Side-chain changes in a minibinder against a head-tail adaptor protein

The target is the head-tail adaptor protein from Victivallales, possibly a single domain of it: MFHPDTDIVIQQPDAVVDGKQTYTNIPARGRVIDFSQRDIDYFGTIQNGKIILIAAPDIPKLPARIIVEGEIYDLKSVRVCRDLSGRLIGCRCAVAGD

The starting design is a 79-residue minibinder: SKEEVIKLGIAVVKEKGFSPRVKEIAKEVAVELAQESNITKEKFAAFLFLAMQSIEENMSKEEIRKYLRESFEELLKRQ

Backbone model:
Amino acid sequence: MFHPDTDIVIQQPDAVVDGKQTYTNIPARGRVIDFSQRDIDYFGTIQNGKIILIAAPDIPKLPARIIVEGEIYDLKSVRVCRDLSGRLIGCRCAVAGD
Amino acid sequence: SKEEVIKLGIAVVKEKGFSPRVKEIAKEVAVELAQESNITKEKFAAFLFLAMQSIEENMSKEEIRKYLRESFEELLKRQ
Repeated sequence: MFHPDTDIVIQQPDAVVDGKQTYTNIPARGRVIDFSQRDIDYFGTIQNGKIILIAAPDIPKLPARIIVEGEIYDLKSVRVCRDLSGRLIGCRCAVAGD
Repeated sequence: SKEEVIKLGIAVVKEKGFSPRVKEIAKEVAVELAQESNITKEKFAAFLFLAMQSIEENMSKEEIRKYLRESFEELLKRQ
């Protein structure tokens, strides 16, 4: 079965307005996957954790939220993925959901 | 150019910690797909980065080719 790529939104914190945190929304291409063993080795275990893949060029910076299909995930850590020449190709984001 | 698309696609395939067997199959398919389409290098690299995550070491050459080609056709259909 095909695993579709999906549109995701990176939410970077912006100004606080009327006591409420606002966000700058950055659209990107990505998908949600489960932790692999290498992800566990790199990130450790995260309760209710998922990996969100985000293709270049937009890399989230902590602190951030990521929205996928209406679900909001809190960004916990980012592993940047590069080719052999050091070129940015994407990232693996360890996130926590509900 | 198609050369830039191919070069970037191959780089994405080689980042993943797959065996030489899987990397070579995926590289071959990536070259074919880049030659057959007018996709931009950015969209092609994003496609490969995301699609390669579904490839498993136990997949046959035919399964890998089928998956990558069908996924690519679906991508182009949505444009």

All structures and binding effects here are computed predictions, not laboratory measurements.

The first mutant changes K to T at position 7 and Y to L at position 67, and is predicted to bind more weakly than the starting design, which remains the incumbent. Binder K7 has no lasting contact, whereas Y67 rests against target F2. Losing that aromatic pairing is the likelier cost, although the mutant cannot be placed reliably.

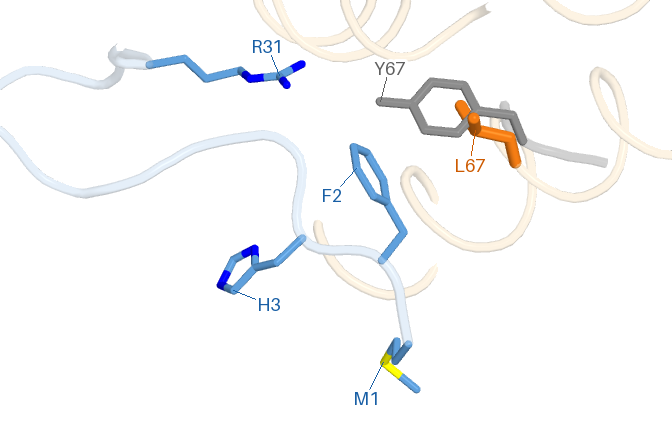
Y to L at position 67, with the old side chain gray, the new one orange, and target M1, F2, H3 and R31 blue. Each close-up shows one of several predicted models, with close polar atoms joined by dashes; the text follows the consensus of the predictions, so the two can differ.

Putting L to Y at position 8, V to W at 12 and E to K at 15 into the incumbent shifts predicted binding unfavorably. Binder L8 lies against target R87, and V12 and E15 against target I89. The new arrangement is uncertain, but large rings may crowd this face of helix 1.

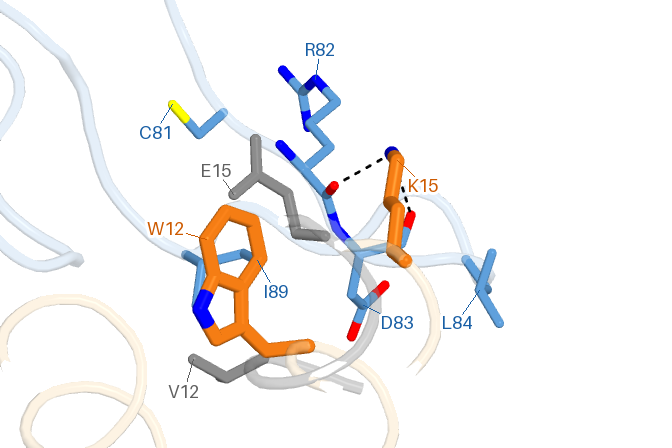
E to K at position 15 and V to W at 12, near target D83, L84 and I89.

E to Q at position 15, K to S at 16 and L to W at 50 deserve a look, because together they impair modelled binding. Binder L50 nestles among target D5, R29, G30, R31 and L53, with a backbone hydrogen bond to R31. No trustworthy complex emerges, and tryptophan may be too big there.

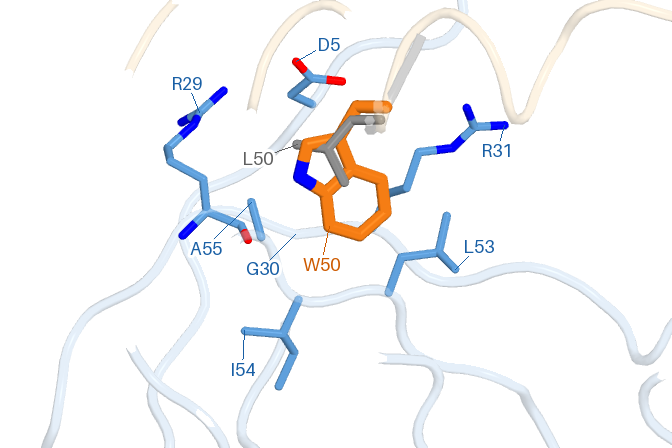
L to W at position 50, overlaid on the earlier pose, with target R29, G30, R31 and L53.

If K to G at position 14 and E to A at 15 are introduced, binding is expected to improve, and this mutant becomes the incumbent. Binder G14 grazes target L84, position 15 trades target I89 for D83, and binder Q53 picks up target I33. Removing a carboxylate near the acidic D83 plausibly helps.

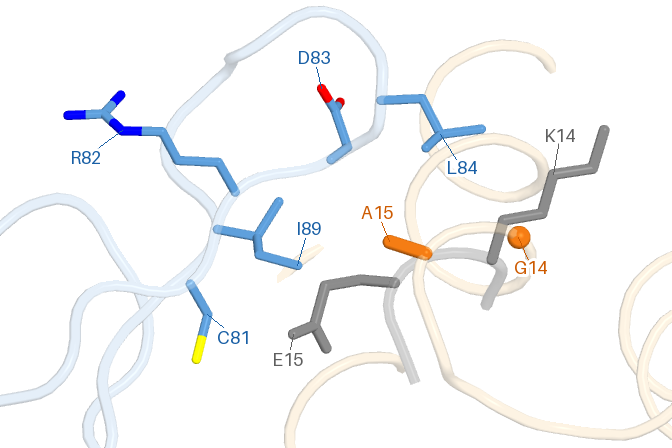
E to A at position 15 and K to G at 14, with target D83, L84 and I89.

With L to Y at position 50 and Y to W at 67, predicted binding strength shrinks sharply. Both changes enlarge residues already in contact, binder L50 along target R29 to R31 and binder Y67 on target F2. Crowding is a reasonable guess, with no dependable structure to confirm it.

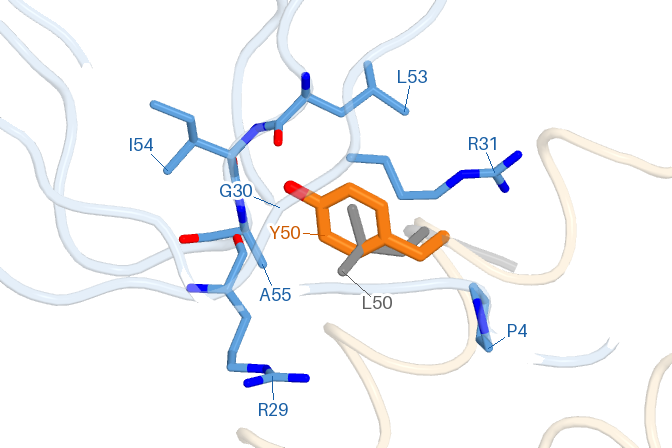
L to Y at position 50, overlaid on the earlier pose, with target R29, R31, L53 and A55.

In computed binding, L to R at position 8, G to V at 14 and G to D at 17 are an improvement, and all are carried forward. Binder V14 now sits against target L84, and D17 forms a salt bridge with target R38. These gains may outweigh putting binder R8 beside the similarly charged target R87.

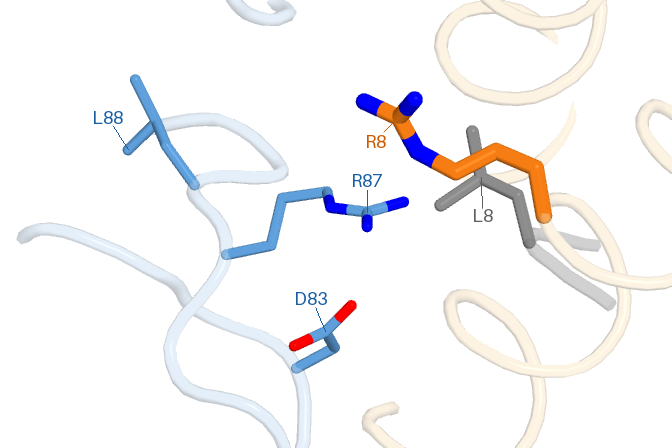
L to R at position 8, with target D83, R87 and L88.

A mutant with A to V at position 11, F to L at 49 and S to D at 54 is predicted to bind far more weakly than the incumbent. Binder A11 lies against target D83, S54 hydrogen-bonds to target R31, and F49 covers target A55, C81, I89, G90 and C91. Leucine may underfill that nonpolar patch, but the mutant's placement is unresolved.

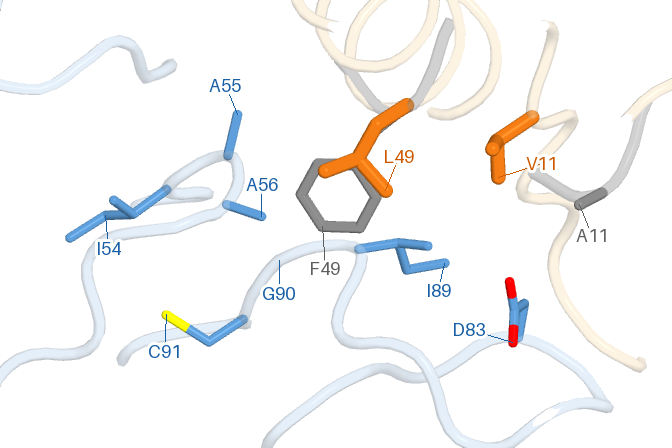
F to L at position 49 and A to V at 11, overlaid on the earlier pose, with target A55, D83, I89 and C91.

Placed in the incumbent, D to K at position 17 and S to I at 71 shift modelled binding very unfavorably. The new contacts are unclear. Lysine reverses the charge that paired with target R38, and isoleucine adds bulk where binder S71 meets target P4, so either could hurt.

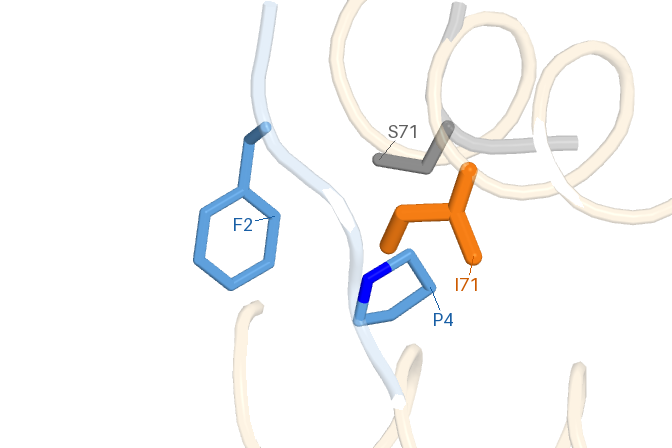
S to I at position 71, overlaid on the earlier pose, with target F2 and P4.

F to W at position 47 and S to L at 71 merit attention, because they greatly impair predicted binding. Both original residues touch target P4. The mutant finds no convincing fit, perhaps because there is little spare room around that proline.

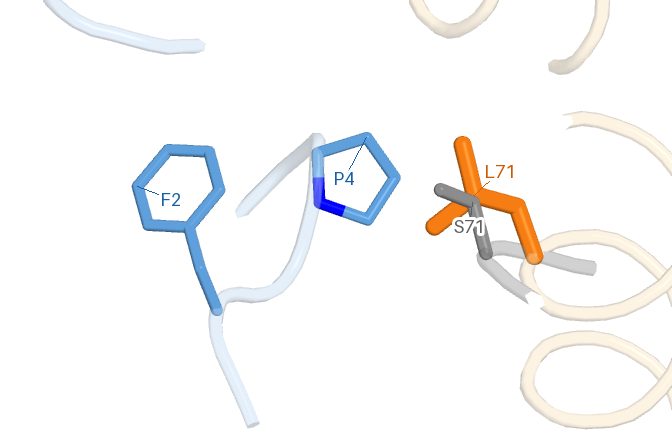
S to L at position 71, with target F2 and P4.

If Q to E at position 53 and L to F at 75 go in, binding is predicted to improve, and both are kept. Binder E53 stays against target I33 and L53 while turning a hydrogen bond with target R92 into a salt bridge. Binder F75 lies on target P4 and D5, where leucine only brushed D5. Charge pairing and broader packing could both contribute.

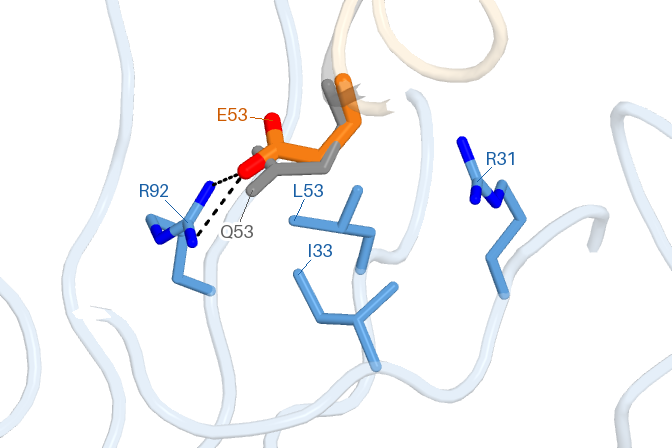
Q to E at position 53, with target R31, I33, L53 and R92.

For R to K at position 8 with L to P at 50, computed binding strength falls steeply. Lysine keeps the charge beside target R87, so suspicion falls on proline, which could distort binder helix 3 where its backbone bonds to target R31. The model is too uncertain to show this.

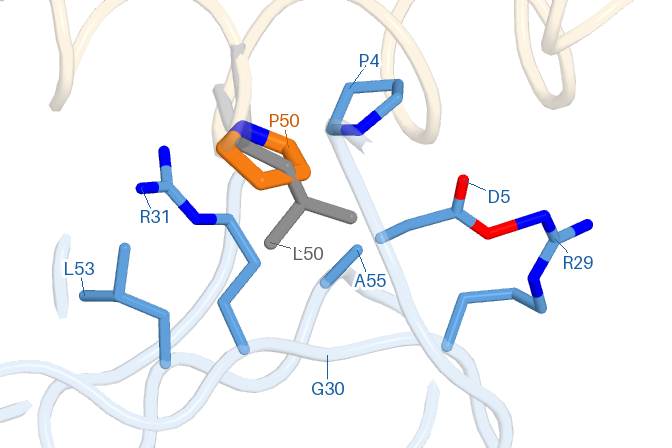
L to P at position 50, overlaid on the earlier pose, with target R29, G30, R31 and L53.

D to N at position 17, F to E at 49 and R to Q at 78 are a long step backward in predicted binding. No reliable complex results. The changes remove the charges that paired binder D17 with target R38 and binder R78 with target D7, and would push a carboxylate into the target's nonpolar patch around C81 and I89.

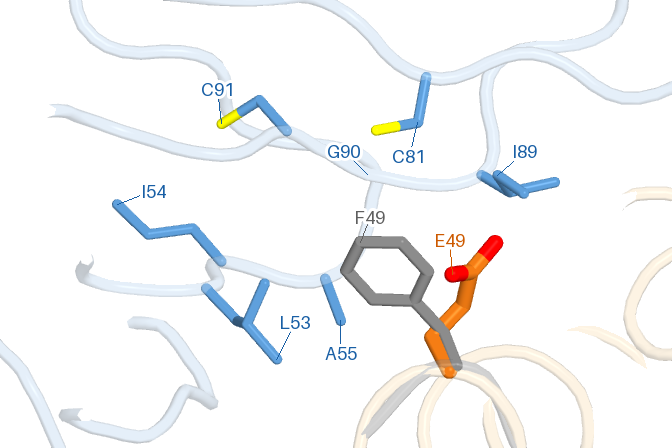
F to E at position 49, overlaid on the earlier pose, with target L53, C81, I89 and C91.

The mutant with K to E at position 41 and S to G at 54 is predicted to bind far more strongly, and takes over as incumbent. Binder E41 makes a new salt bridge with target R87, while G54 gives up serine's hydrogen bond to target R31 and binder L50 stops packing against that arginine. Elsewhere, binder R8 gains a salt bridge with target D83 and a hydrogen bond to the target's L88 backbone, and binder A11 bonds backbone to backbone with target L84. Helix 1 seems to seat better, though neither change is tested alone.

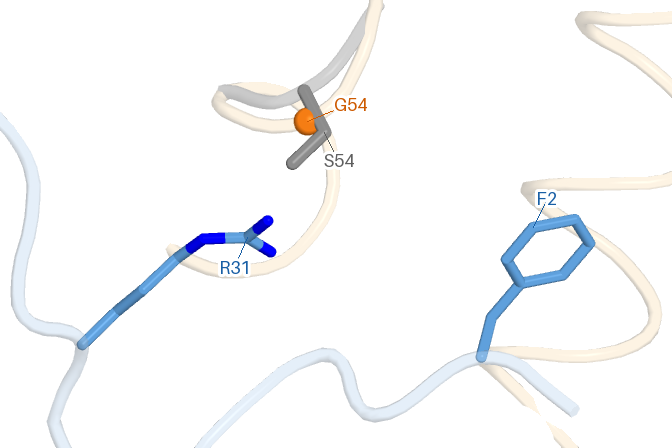
S to G at position 54, with target F2 and R31.

Adding K to M at position 16, F to L at 44 and R to K at 78 leaves predicted binding about where it was, so the incumbent stays. Binder M16 removes a positive charge near target R92, and position 44 stays out of steady contact. Binder K78 keeps the salt bridge to target D5 but loses the one to D7. Small effects may cancel.

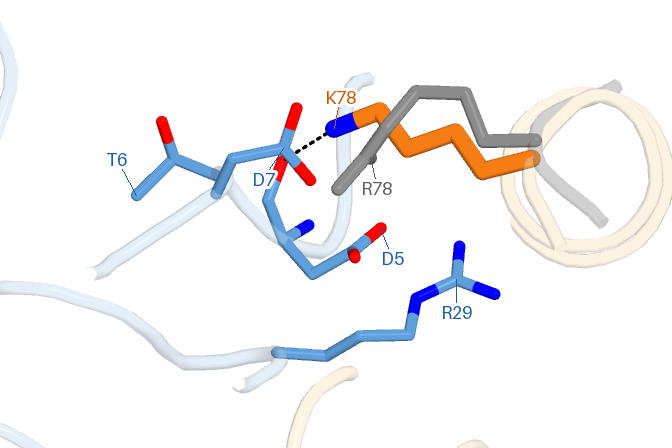
R to K at position 78, with target D5, T6, D7 and R29.

R to N at position 8 and A to W at 15 are worth examining, because they severely impair modelled binding. Binder W15 reaches target C81, R82 and I89, but N8, despite hydrogen-bonding to target R87, loses the links to D83 and L88. Binder A11 and V14 lose their hold on target L84, and E41 its salt bridge, as though the ring displaces the helix.

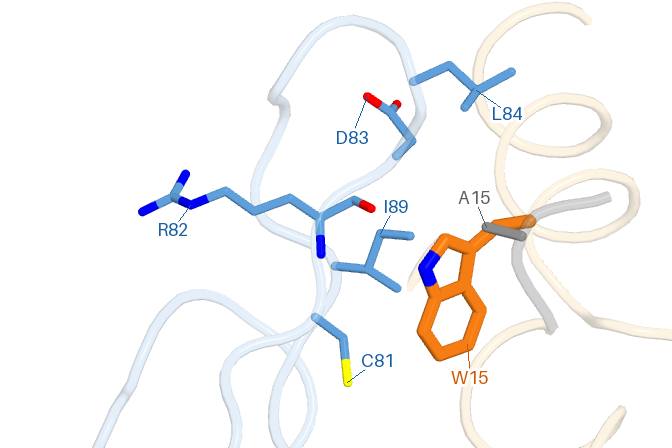
A to W at position 15, with target C81, R82, D83 and I89.

If A to F at position 11 and V to I at 14 are introduced, binding is expected to weaken greatly. Binder F11 touches target D83, L84 and I89 but lacks alanine's backbone bond to L84, while binder I14 and A15 lose their contacts. The ring probably props helix 1 away from this target loop.

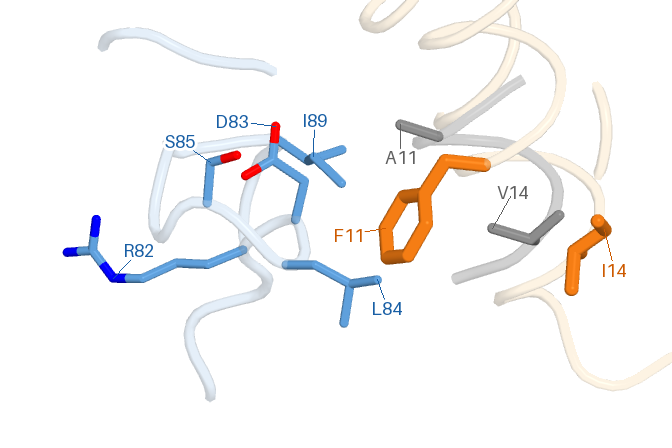
A to F at position 11 and V to I at 14, with target D83, L84 and I89.

With R to Q at position 8 and L to M at 50, predicted binding strength drops. Binder Q8 hydrogen-bonds to target R87 but gives up D83 and L88, and binder M50 keeps the backbone bond to target R31 but leaves L53 and A55. Binder A11 and F75 also lose their backbone bonds to the target. Either change could be responsible.

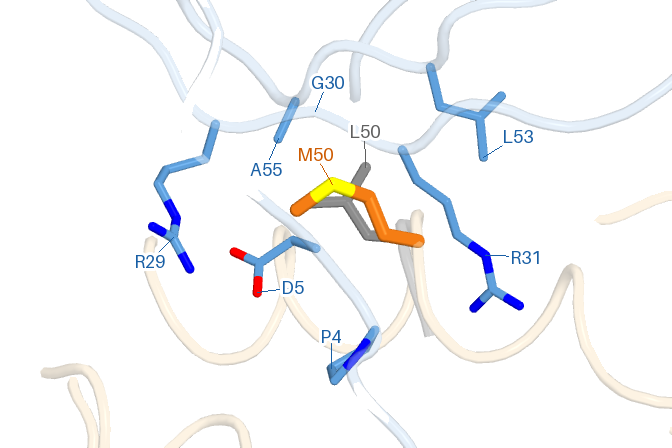
L to M at position 50, with target R29, R31, L53 and A55.

For computed binding, F to Q at position 75 and R to D at 78 are a large step backward. Binder Q75 only skims target P4 and R29, where the ring lay against both. Binder D78 hydrogen-bonds to target H3, but replaces the salt bridges to target D5 and D7 with likely repulsion from D5.

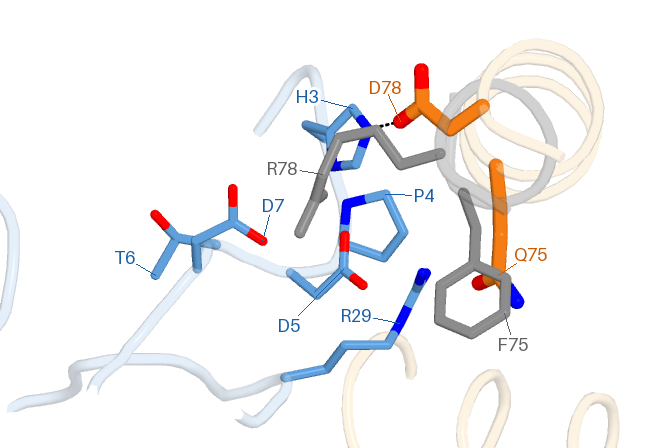
R to D at position 78 and F to Q at 75, with target H3, P4, D5, D7 and R29.

A mutant with R to N at position 8, F to W at 47 and F to A at 49 is predicted to bind far more weakly than the incumbent. Its position on the target is uncertain. Binder F47 hardly reaches target P4, so the likelier costs are vacating the patch under F49 and losing R8's pairing with target D83.

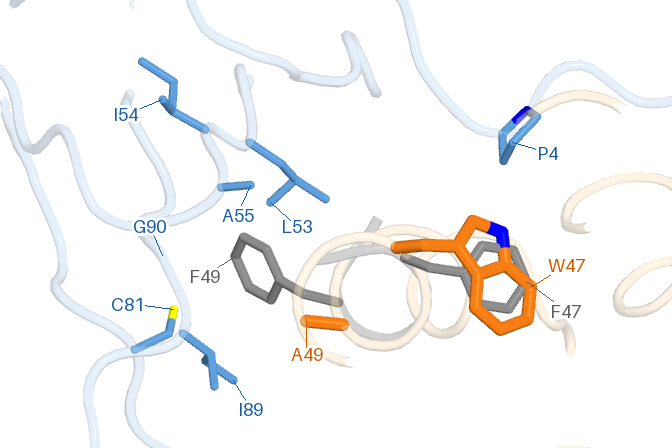
F to A at position 49 and F to W at 47, overlaid on the earlier pose, with target P4, L53, C81 and I89.

The best design of the series carries R8, V14, A15, D17, E41, E53, G54 and F75, and is predicted to bind far better than the start, through a confidently modelled interface: SKEEVIKRGIAVVVAKDFSPRVKEIAKEVAVELAQESNITEEKFAAFLFLAMEGIEENMSKEEIRKYLRESFEEFLKRQ

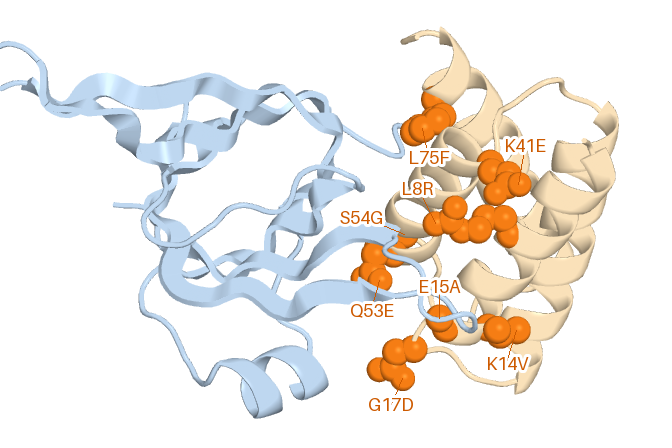
The whole final complex, with the target pale blue, the binder pale orange, and side chains that differ from the start as orange spheres.

Every mutant combines changes, so preferences at single positions are inferences. On binder helix 3, the predictions favor a nonpolar center, with phenylalanine at 49 over target L53, A55, C81, I89 and C91, and leucine at 50 beside target R29 and G30. On helix 1 they favor alanines at 11 and 15, letting the helix lie close to target D83 and L84, and valines at 12 and 14 against target I89 and L84. On helix 4 they favor tyrosine at 67 on target F2, with a small serine at 71 and phenylalanine at 75 around target P4.

Around these contacts, the predictions favor complementary charge: binder R8 for target D83, D17 for target R38, E41 for target R87, E53 for target R92, and arginine or possibly lysine at 78 for target D5. Glycine is accepted at 54, where serine's hydrogen bond appears dispensable. They argue against extra bulk at binder positions 11, 15 and 71, a smaller or charged residue at 49, replacing the leucine at 50, and reversing the charges at 17 or 78.